# Minibinder substitutions against a Caenorhabditis PID domain-containing protein

Target sequence: MSAVYLGVEEIGAEIQCKSSNRSLEEKLIEQIENQQLCGKIKRSSNDPKNEILIEISKFGLKIVHRKSSDVILRVPLLQLVVFTTFNDGYGKTNAIILESSEKRFKCHLVQFATDADASKMCKMVQGCFQEAEEARMLLDNTEPPSPSNPELFHK

Starting binder: PASLADRLTPVPREVGQRSDGRDYHSVSWFPSRRVAELAQQIVDGTAPDADAAFDEIEEIKREIFR

Backbone model:
Amino acid sequence: MSAVYLGVEEIGAEIQCKSSNRSLEEKLIEQIENQQLCGKIKRSSNDPKNEILIEISKFGLKIVHRKSSDVILRVPLLQLVVFTTFNDGYGKTNAIILESSEKRFKCHLVQFATDADASKMCKMVQGCFQEAEEARMLLDNTEPPSPSNPELFHK
Amino acid sequence: PASLADRLTPVPREVGQRSDGRDYHSVSWFPSRRVAELAQQIVDGTAPDADAAFDEIEEIKREIFR
């Protein structure tokens, strides 16, 4: 799937959001848009080095440079936490890719050419998560329940 | 699974609304409600100890996916 890579922000204690009534996804969108306002993350790019292909599979999300096929980013499926699409207010559809690794969240921003491409990617991500959950459920059914471990089930 | 309330499956594509009225669409994977709460606290900057919150997330994932 063709897209443009706009940037990345690491999320830690220095991220400042004032509203406590917002969803995780709305907070991520606001944080990214604040980084665009301060110039740390691009709003758009015509630079060919930012042209990418996004792929999703049972192995996770992969981003490659469109022309060189050099791998820019790999996110194993277990580390892919959130995939959120939103309109940028200028007729483009952006996506936030939230990954968890090494005691941090990394929040990547990509921009699709069309809303249809963004919607198709969401469905593919959803399908991969559903397949992983179904595989996990089969393993649970082939293993006896852990009868002495109620803490695993109270979450 | 022990309970649907205590386990989060990969969420179907959700439609949310921003404070300015625009929609967003999200797909997420939280292996438990506790992991979702910890992620929210980390992003909100309200986690008392973000490193401990990340450690707890990884511990939960190890127990679920071992």

All structures and binding effects described here came from computational prediction, and none was measured in a laboratory.

## 1. R7Q/S28A/Q40R/F65P

This mutant was predicted to bind more weakly than the starting design, which remained the baseline. Binder R7 in helix 1 lost its salt bridge to target D140, Q40 in helix 2 its hold on target L24, and F65 in helix 3 its packing against target L78 and R136. Position 28 in strand 2 stayed marginal. Any of these losses could have mattered, and proline also tends to break helices.

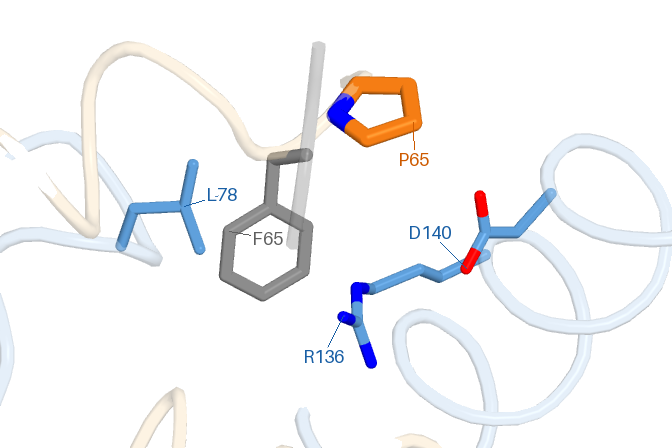
F65P near target L78, R136 and D140, with the old side chain gray, the new one orange and target residues blue. Only one of the repeated predictions is pictured each time, with dashes for its possible hydrogen bonds; the text follows the consensus of the predictions, so the two can differ.

## 2. H25I/V27I

Predicted binding was about unchanged, so the baseline stayed. Binder positions 25 (loop) and 27 (strand 2) lost backbone hydrogen bonds to target T85 and F83, respectively, and I27 retained only target C122 as a packing partner. The contacts did not explain why this cost so little.

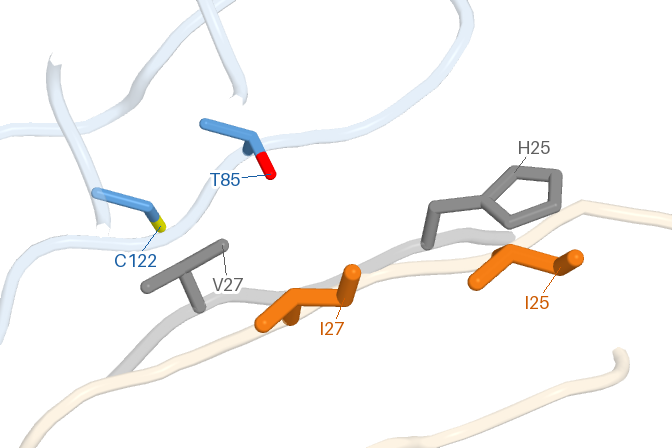
V27I and H25I near target T85 and C122, with the old binder superimposed on the new pose.

## 3. V43L/K61L

V43L/K61L was predicted to bind more tightly and became the baseline. In binder helix 2, the longer L43 kept valine's packing with target L24, L28 and F105 and also reached I11 and I15. In helix 3, L61 replaced lysine's hydrogen bond to the target L78 backbone with packing against L78 and Q79. Better nonpolar coverage at either site may have helped. Binder strand 2 also paired differently in this baseline, with V27 opposite target T85 and W29 opposite target F83.

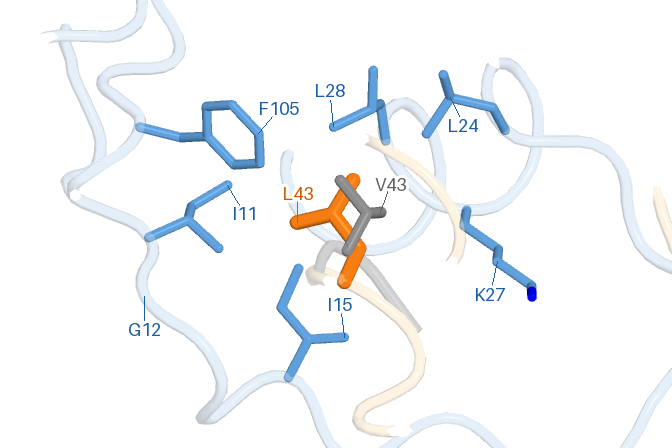
V43L among target I11, I15, L24, L28 and F105.

## 4. L8F/W29P

The model predicted far weaker binding for L8F/W29P, and it was dropped. Proline has no backbone NH to donate, and position 29 in binder strand 2 lost its pairing with target F83. The pose shifted, and binder V27 separated from target T85, suggesting a disrupted shared sheet. In helix 1, F8 still touched target R136 but lost leucine's backbone hydrogen bond to it.

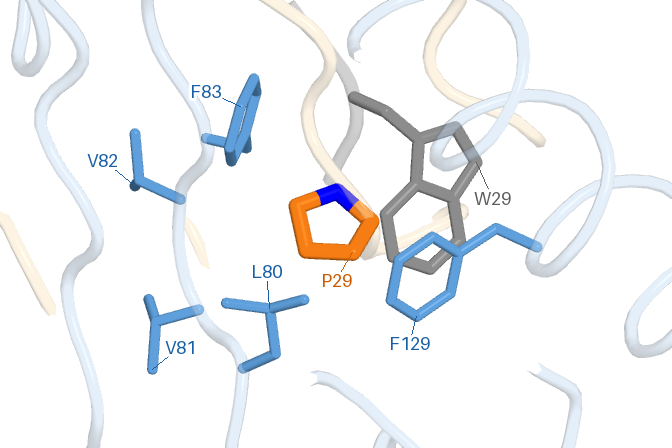
W29P near target V81, F83 and F129, with the old binder superimposed on the new pose.

## 5. P31V/L43V

This pair was also predicted to bind far more weakly and was discarded. Binder P31, in the loop after strand 2, had nestled against target V81 and F129, whereas valine met only F129. The shorter V43 lost target I11, I15 and L28. Reduced packing at either site, or a more flexible loop, could have been responsible.

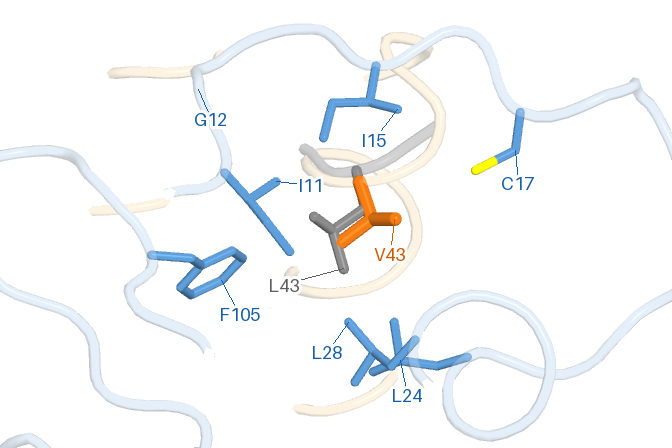
L43V among target I11, I15, L24, L28 and F105.

## 6. R13M/R18H

R13M/R18H was predicted to bind about as tightly as the baseline, which was retained. Methionine in binder strand 1 gave up the salt bridge to target E25. In the following loop, H18 replaced a salt bridge to target E33 with hydrogen bonds to E33 and the target N87 backbone. The pose shifted, and the new contacts may have offset the losses.

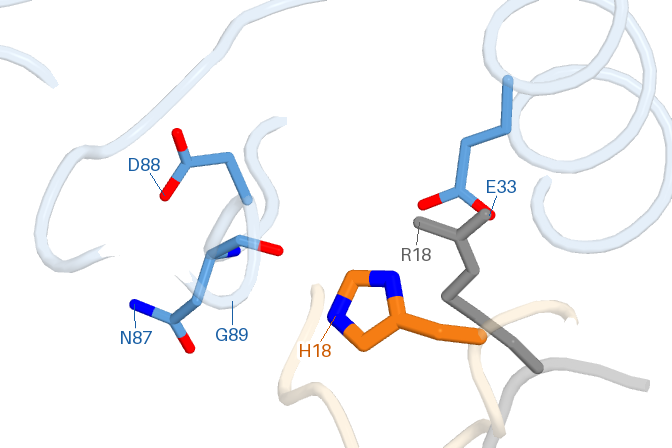
R18H near target E33, N87 and D88, with the old binder superimposed on the new pose.

## 7. V27S/S28Y

Weaker binding was predicted for these strand 2 substitutions, and neither was kept. Binder S27 lost valine's backbone pairing with target T85. Y28 lay against target L24, E25 and V82 but lacked serine's hydrogen bonds to target E25 and T84. The ring probably fitted poorly where a small hydroxyl had served.

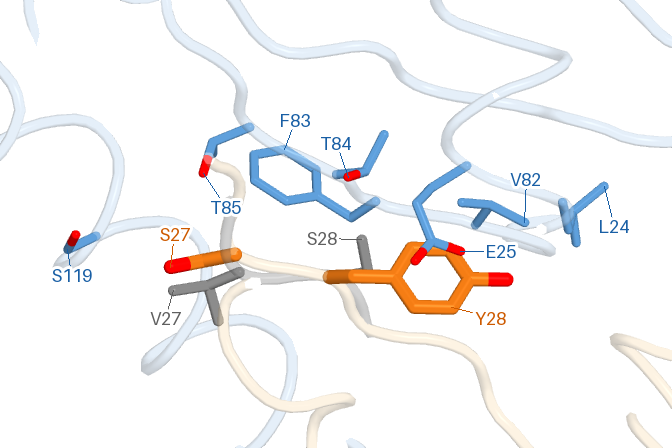
V27S and S28Y near target E25, V82, T84 and T85.

## 8. L8Y/A39M/Q40S/I64V

The mutant was predicted to bind far more weakly, leaving the baseline in place. Binder positions 8 (helix 1) and 64 (helix 3) both lost backbone hydrogen bonds to target R136. In helix 2, M39 gained packing with target L24 and F105, while S40 exchanged glutamine's contacts with target R22 and L24 for a hydrogen bond to target K27. The pose shifted, and no single cause could be isolated.

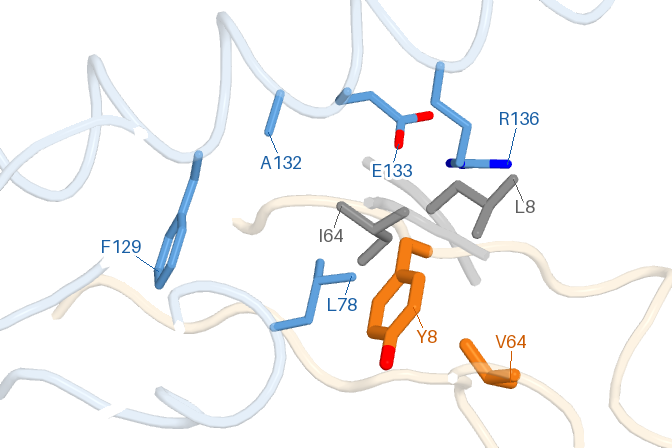
L8Y and I64V near target L78, E133 and R136.

## 9. T9K/P31Y

Predicted binding was far weaker with T9K/P31Y, which was set aside. Binder loop position 9 only grazed target E133 with either side chain. Y31, like V31 earlier, kept target F129 but lost V81. This pointed toward a need for the compact, rigid proline, although it was not tested alone.

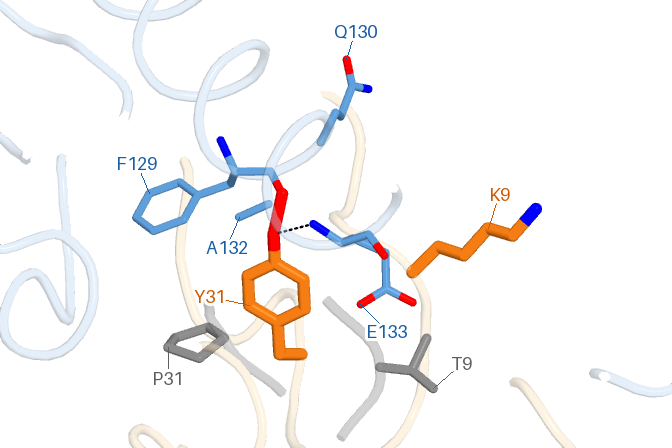
P31Y and T9K near target F129 and E133, with the old binder superimposed on the new pose.

## 10. W29M/P31E/F65A/R66L

This combination was predicted to bind far more weakly and was not adopted. No reliable pose emerged, so its contacts were unknown. In the baseline, binder W29, P31 and F65 had all touched target F129, and terminal R66 had formed a salt bridge with target D140. Removing so much nonpolar surface while introducing a charge plausibly undermined that patch.

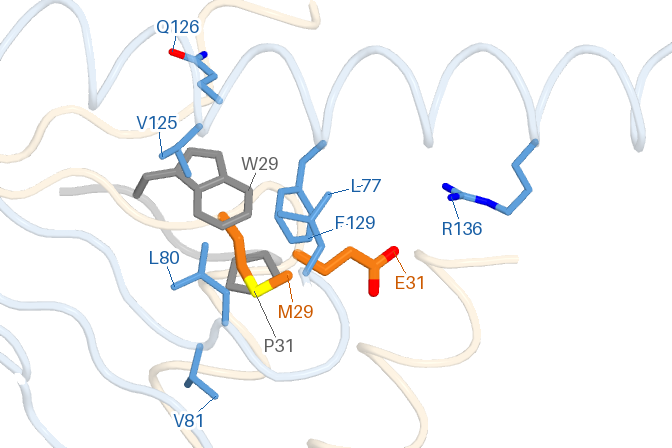
W29M and P31E near target V81, V125 and F129, with the mutant superimposed on the earlier design's pose.

## 11. S19G/D44E/D55E/R62A

These substitutions left predicted binding essentially level, and the baseline stood. Binder E44 (helix 2) and E55 (helix 3) preserved the salt bridges to target K27 and K103, suggesting that charge mattered more than length. Loop residue G19 lost serine's side-chain hydrogen bonds but kept a backbone bond to target E26. Position 62 in helix 3 stayed peripheral.

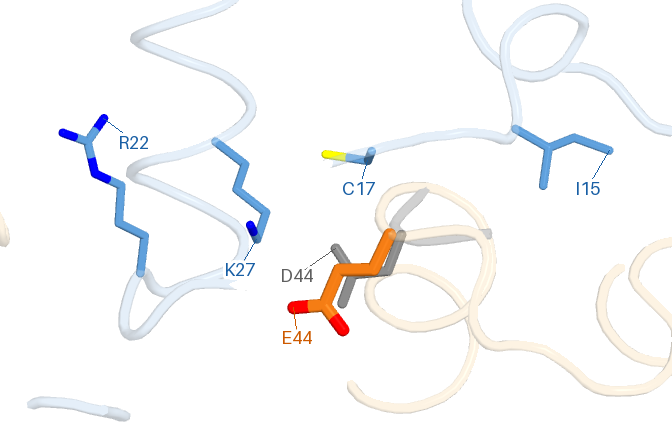
D44E near target R22 and K27.

## 12. V27R/W29A

V27R/W29A was predicted to bind more tightly and became the new baseline. Both strand 2 positions kept their backbone pairing with target T85 and F83. Binder R27 touched target S119 instead of C122, and A29 retained target V125 and Q126 without tryptophan's contact with F129. The pose shifted, bringing binder V11 against target C122 and Q126. Removing the bulky ring may have let the strand settle, though arginine could also have contributed.

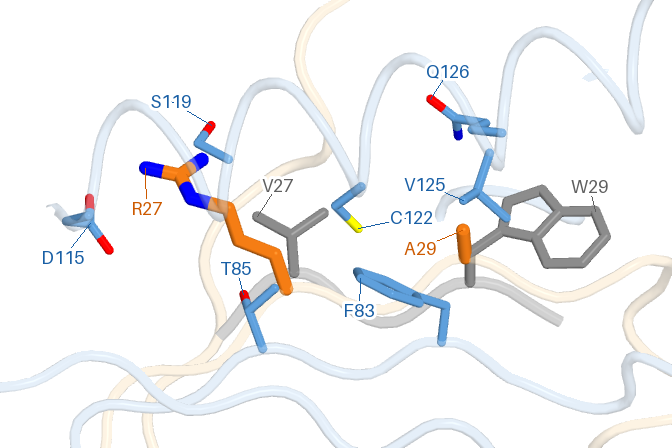
W29A and V27R near target F83, T85, S119, V125 and Q126.

## 13. P12S/S26A/L43E/A50V

Tighter binding was predicted for this mutant, which took over as the baseline. In binder strand 1, S12 gained a hydrogen bond to target Q126, and A26 in strand 2 settled against target E25. E43 kept leucine's packing with target I11, L28 and F105, touched L24 and hydrogen-bonded to Q31. Its methylenes apparently covered the nonpolar patch while its carboxylate found a polar partner. V50 in helix 3 made no lasting contact. The individual contributions were unresolved.

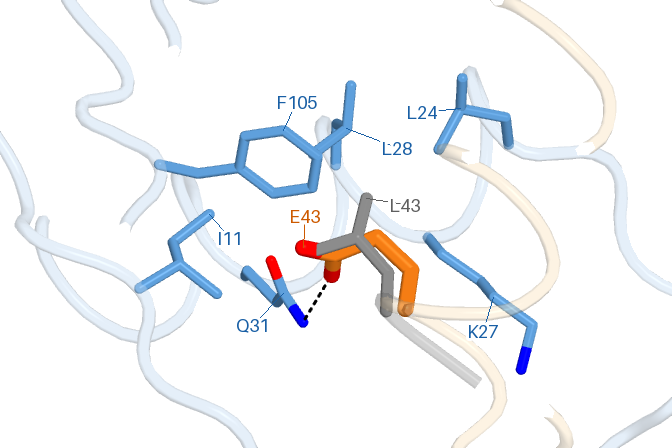
L43E among target I11, L24, L28, Q31 and F105.

## 14. P31S/A39L/D44S/F54E

The prediction was far weaker binding, and the baseline was kept. The mutant could not be placed with confidence. It lacked binder P31, the D44 salt bridge to target K27, and the F54 ring in helix 3 that had covered target K103, R104 and F105. Leucine may also have crowded the site where binder A39 had met target L24 and F105.

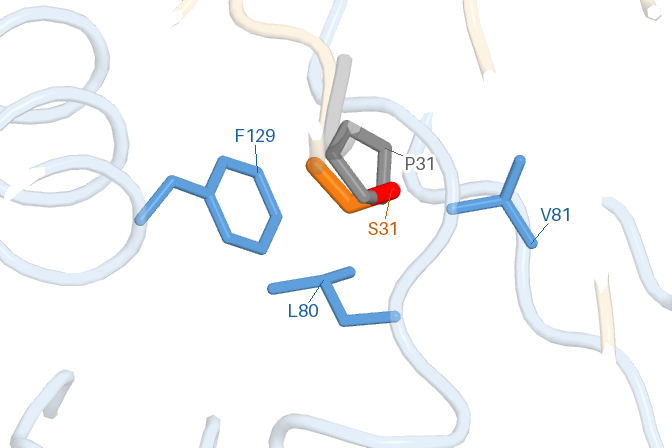
P31S near target L80, V81 and F129.

## 15. R27A/F54I

R27A/F54I was predicted to bind more weakly and was not carried forward. Binder A27 still paired with the target T85 backbone. I54 kept target K103 and F105 but lost R104, perhaps because a branched side chain covered less than a flat ring. Binder Y24 also lost its backbone pairing with target N87.

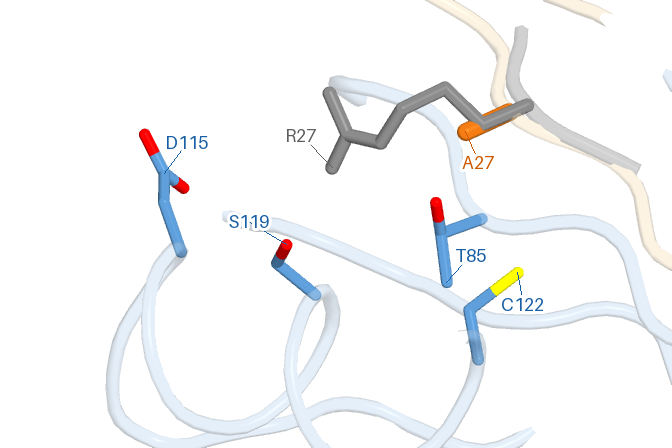
R27A near target T85, D115, S119 and C122.

## 16. R13Q/S19V/D55E/R62K

Binding was again predicted to be weaker, so the baseline held. Binder Q13 reduced the salt bridge with target E25 to a hydrogen bond, and K62 lost arginine's contact with target L78. V19 rested against target E26, and E55 kept its salt bridge to target K103. Changes at 13, 55 and 62 had been tolerated earlier, so the cause was unclear.

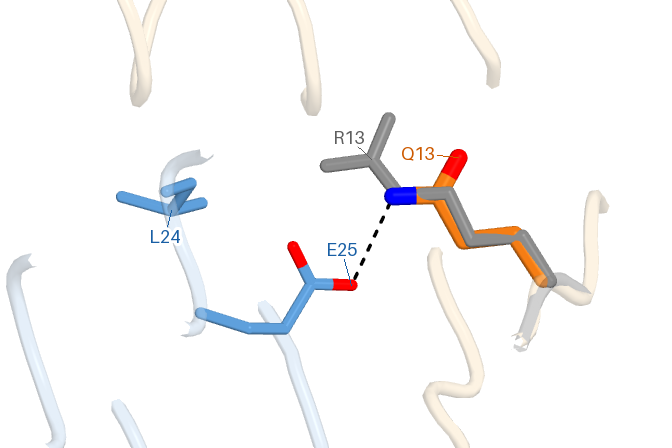
R13Q beside target L24 and E25.

## 17. S12V/R27K

Predicted binding hardly moved with S12V/R27K, and the baseline was unchanged. Binder V12 replaced the hydrogen bond to target Q126 with packing, while K27 preserved the positive charge and the pairing with target T85. The serine hydroxyl therefore appeared dispensable.

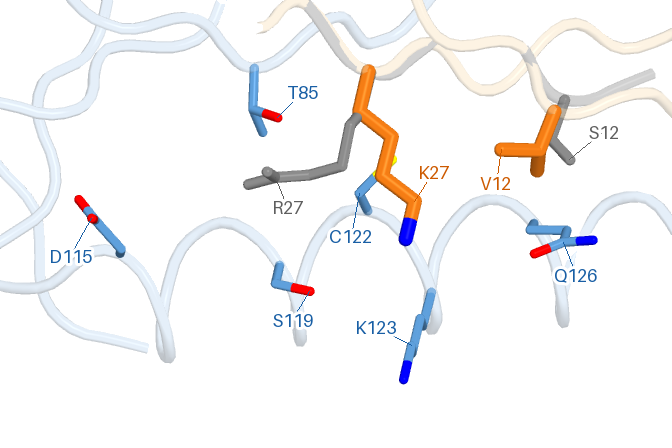
R27K and S12V near target T85, S119 and Q126.

## 18. V15F/F54Y

This mutant was predicted to bind comparably and did not replace the baseline. F15 in binder strand 1 touched target S23 and E25, as valine had. Y54 covered the same target residues as phenylalanine, K103 to F105, consistent with either ring serving there.

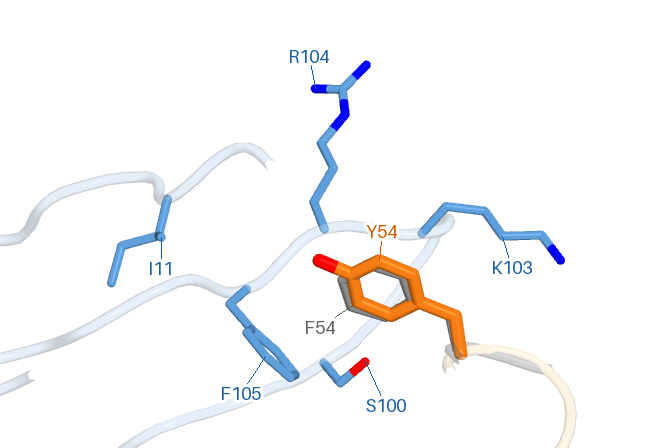
F54Y against target K103, R104 and F105.

## 19. S12H/S28N

S12H/S28N was predicted to bind more weakly and was dropped. Binder H12 traded the hydrogen bond to target Q126 for packing, as V12 had without penalty. N28 kept the hydrogen bonds to target E25 and T84, but neighboring binder A26 and F30 lost contact with target E25 and L24, respectively. The larger amide may have displaced the strand.

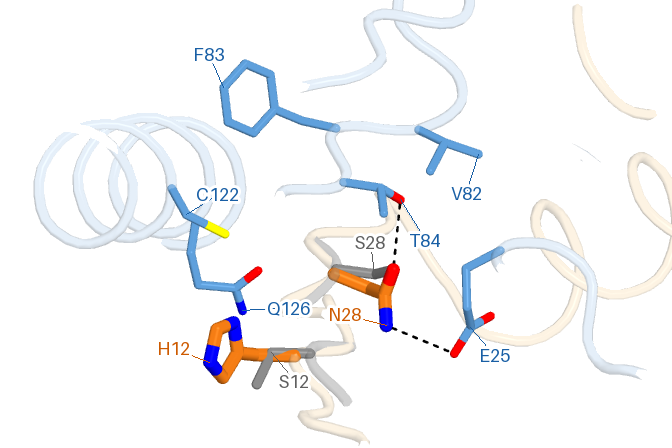
S28N and S12H near target E25, T84 and Q126.

## What the predictions favored

Mutant 13 was the best design, with a confidently modelled interface and far tighter predicted binding than the start. It carried P12S/S26A/V27R/W29A/V43E/A50V/K61L.

Final binder: PASLADRLTPVSREVGQRSDGRDYHARSAFPSRRVAELAQQIEDGTAPDVDAAFDEIEEILREIFR

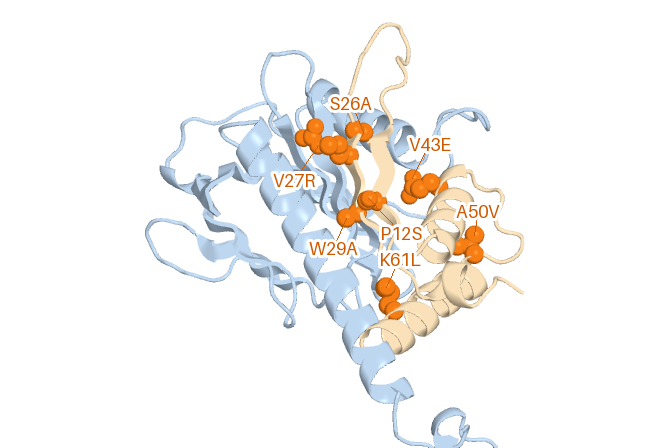
The final complex, with the target pale blue, the binder pale orange and side chains that differ from the start as orange spheres.

The predictions favored a binder strand paired with the target backbone at F83 and T85, extended by binder Y24 opposite target N87. Along it they favored arginine or lysine at binder position 27, serine at 28 for target E25 and T84, alanine at 29, and proline at 31 against target V81 and F129.

On the target's L24/L28/F105 patch, the favored binder residues were leucine or glutamate at 43, both longer than valine, and an aromatic ring at 54. Binder L61 and F65 covered the region around target L78. Aspartate or glutamate at binder positions 44 and 55 matched target K27 and K103.

The changes to avoid were proline within the pairing strand, replacing binder S28 or P31, and removing the rings at 54 or 65. Each appeared only in mutants predicted to bind more weakly, but always alongside other substitutions, so these preferences remained inferences.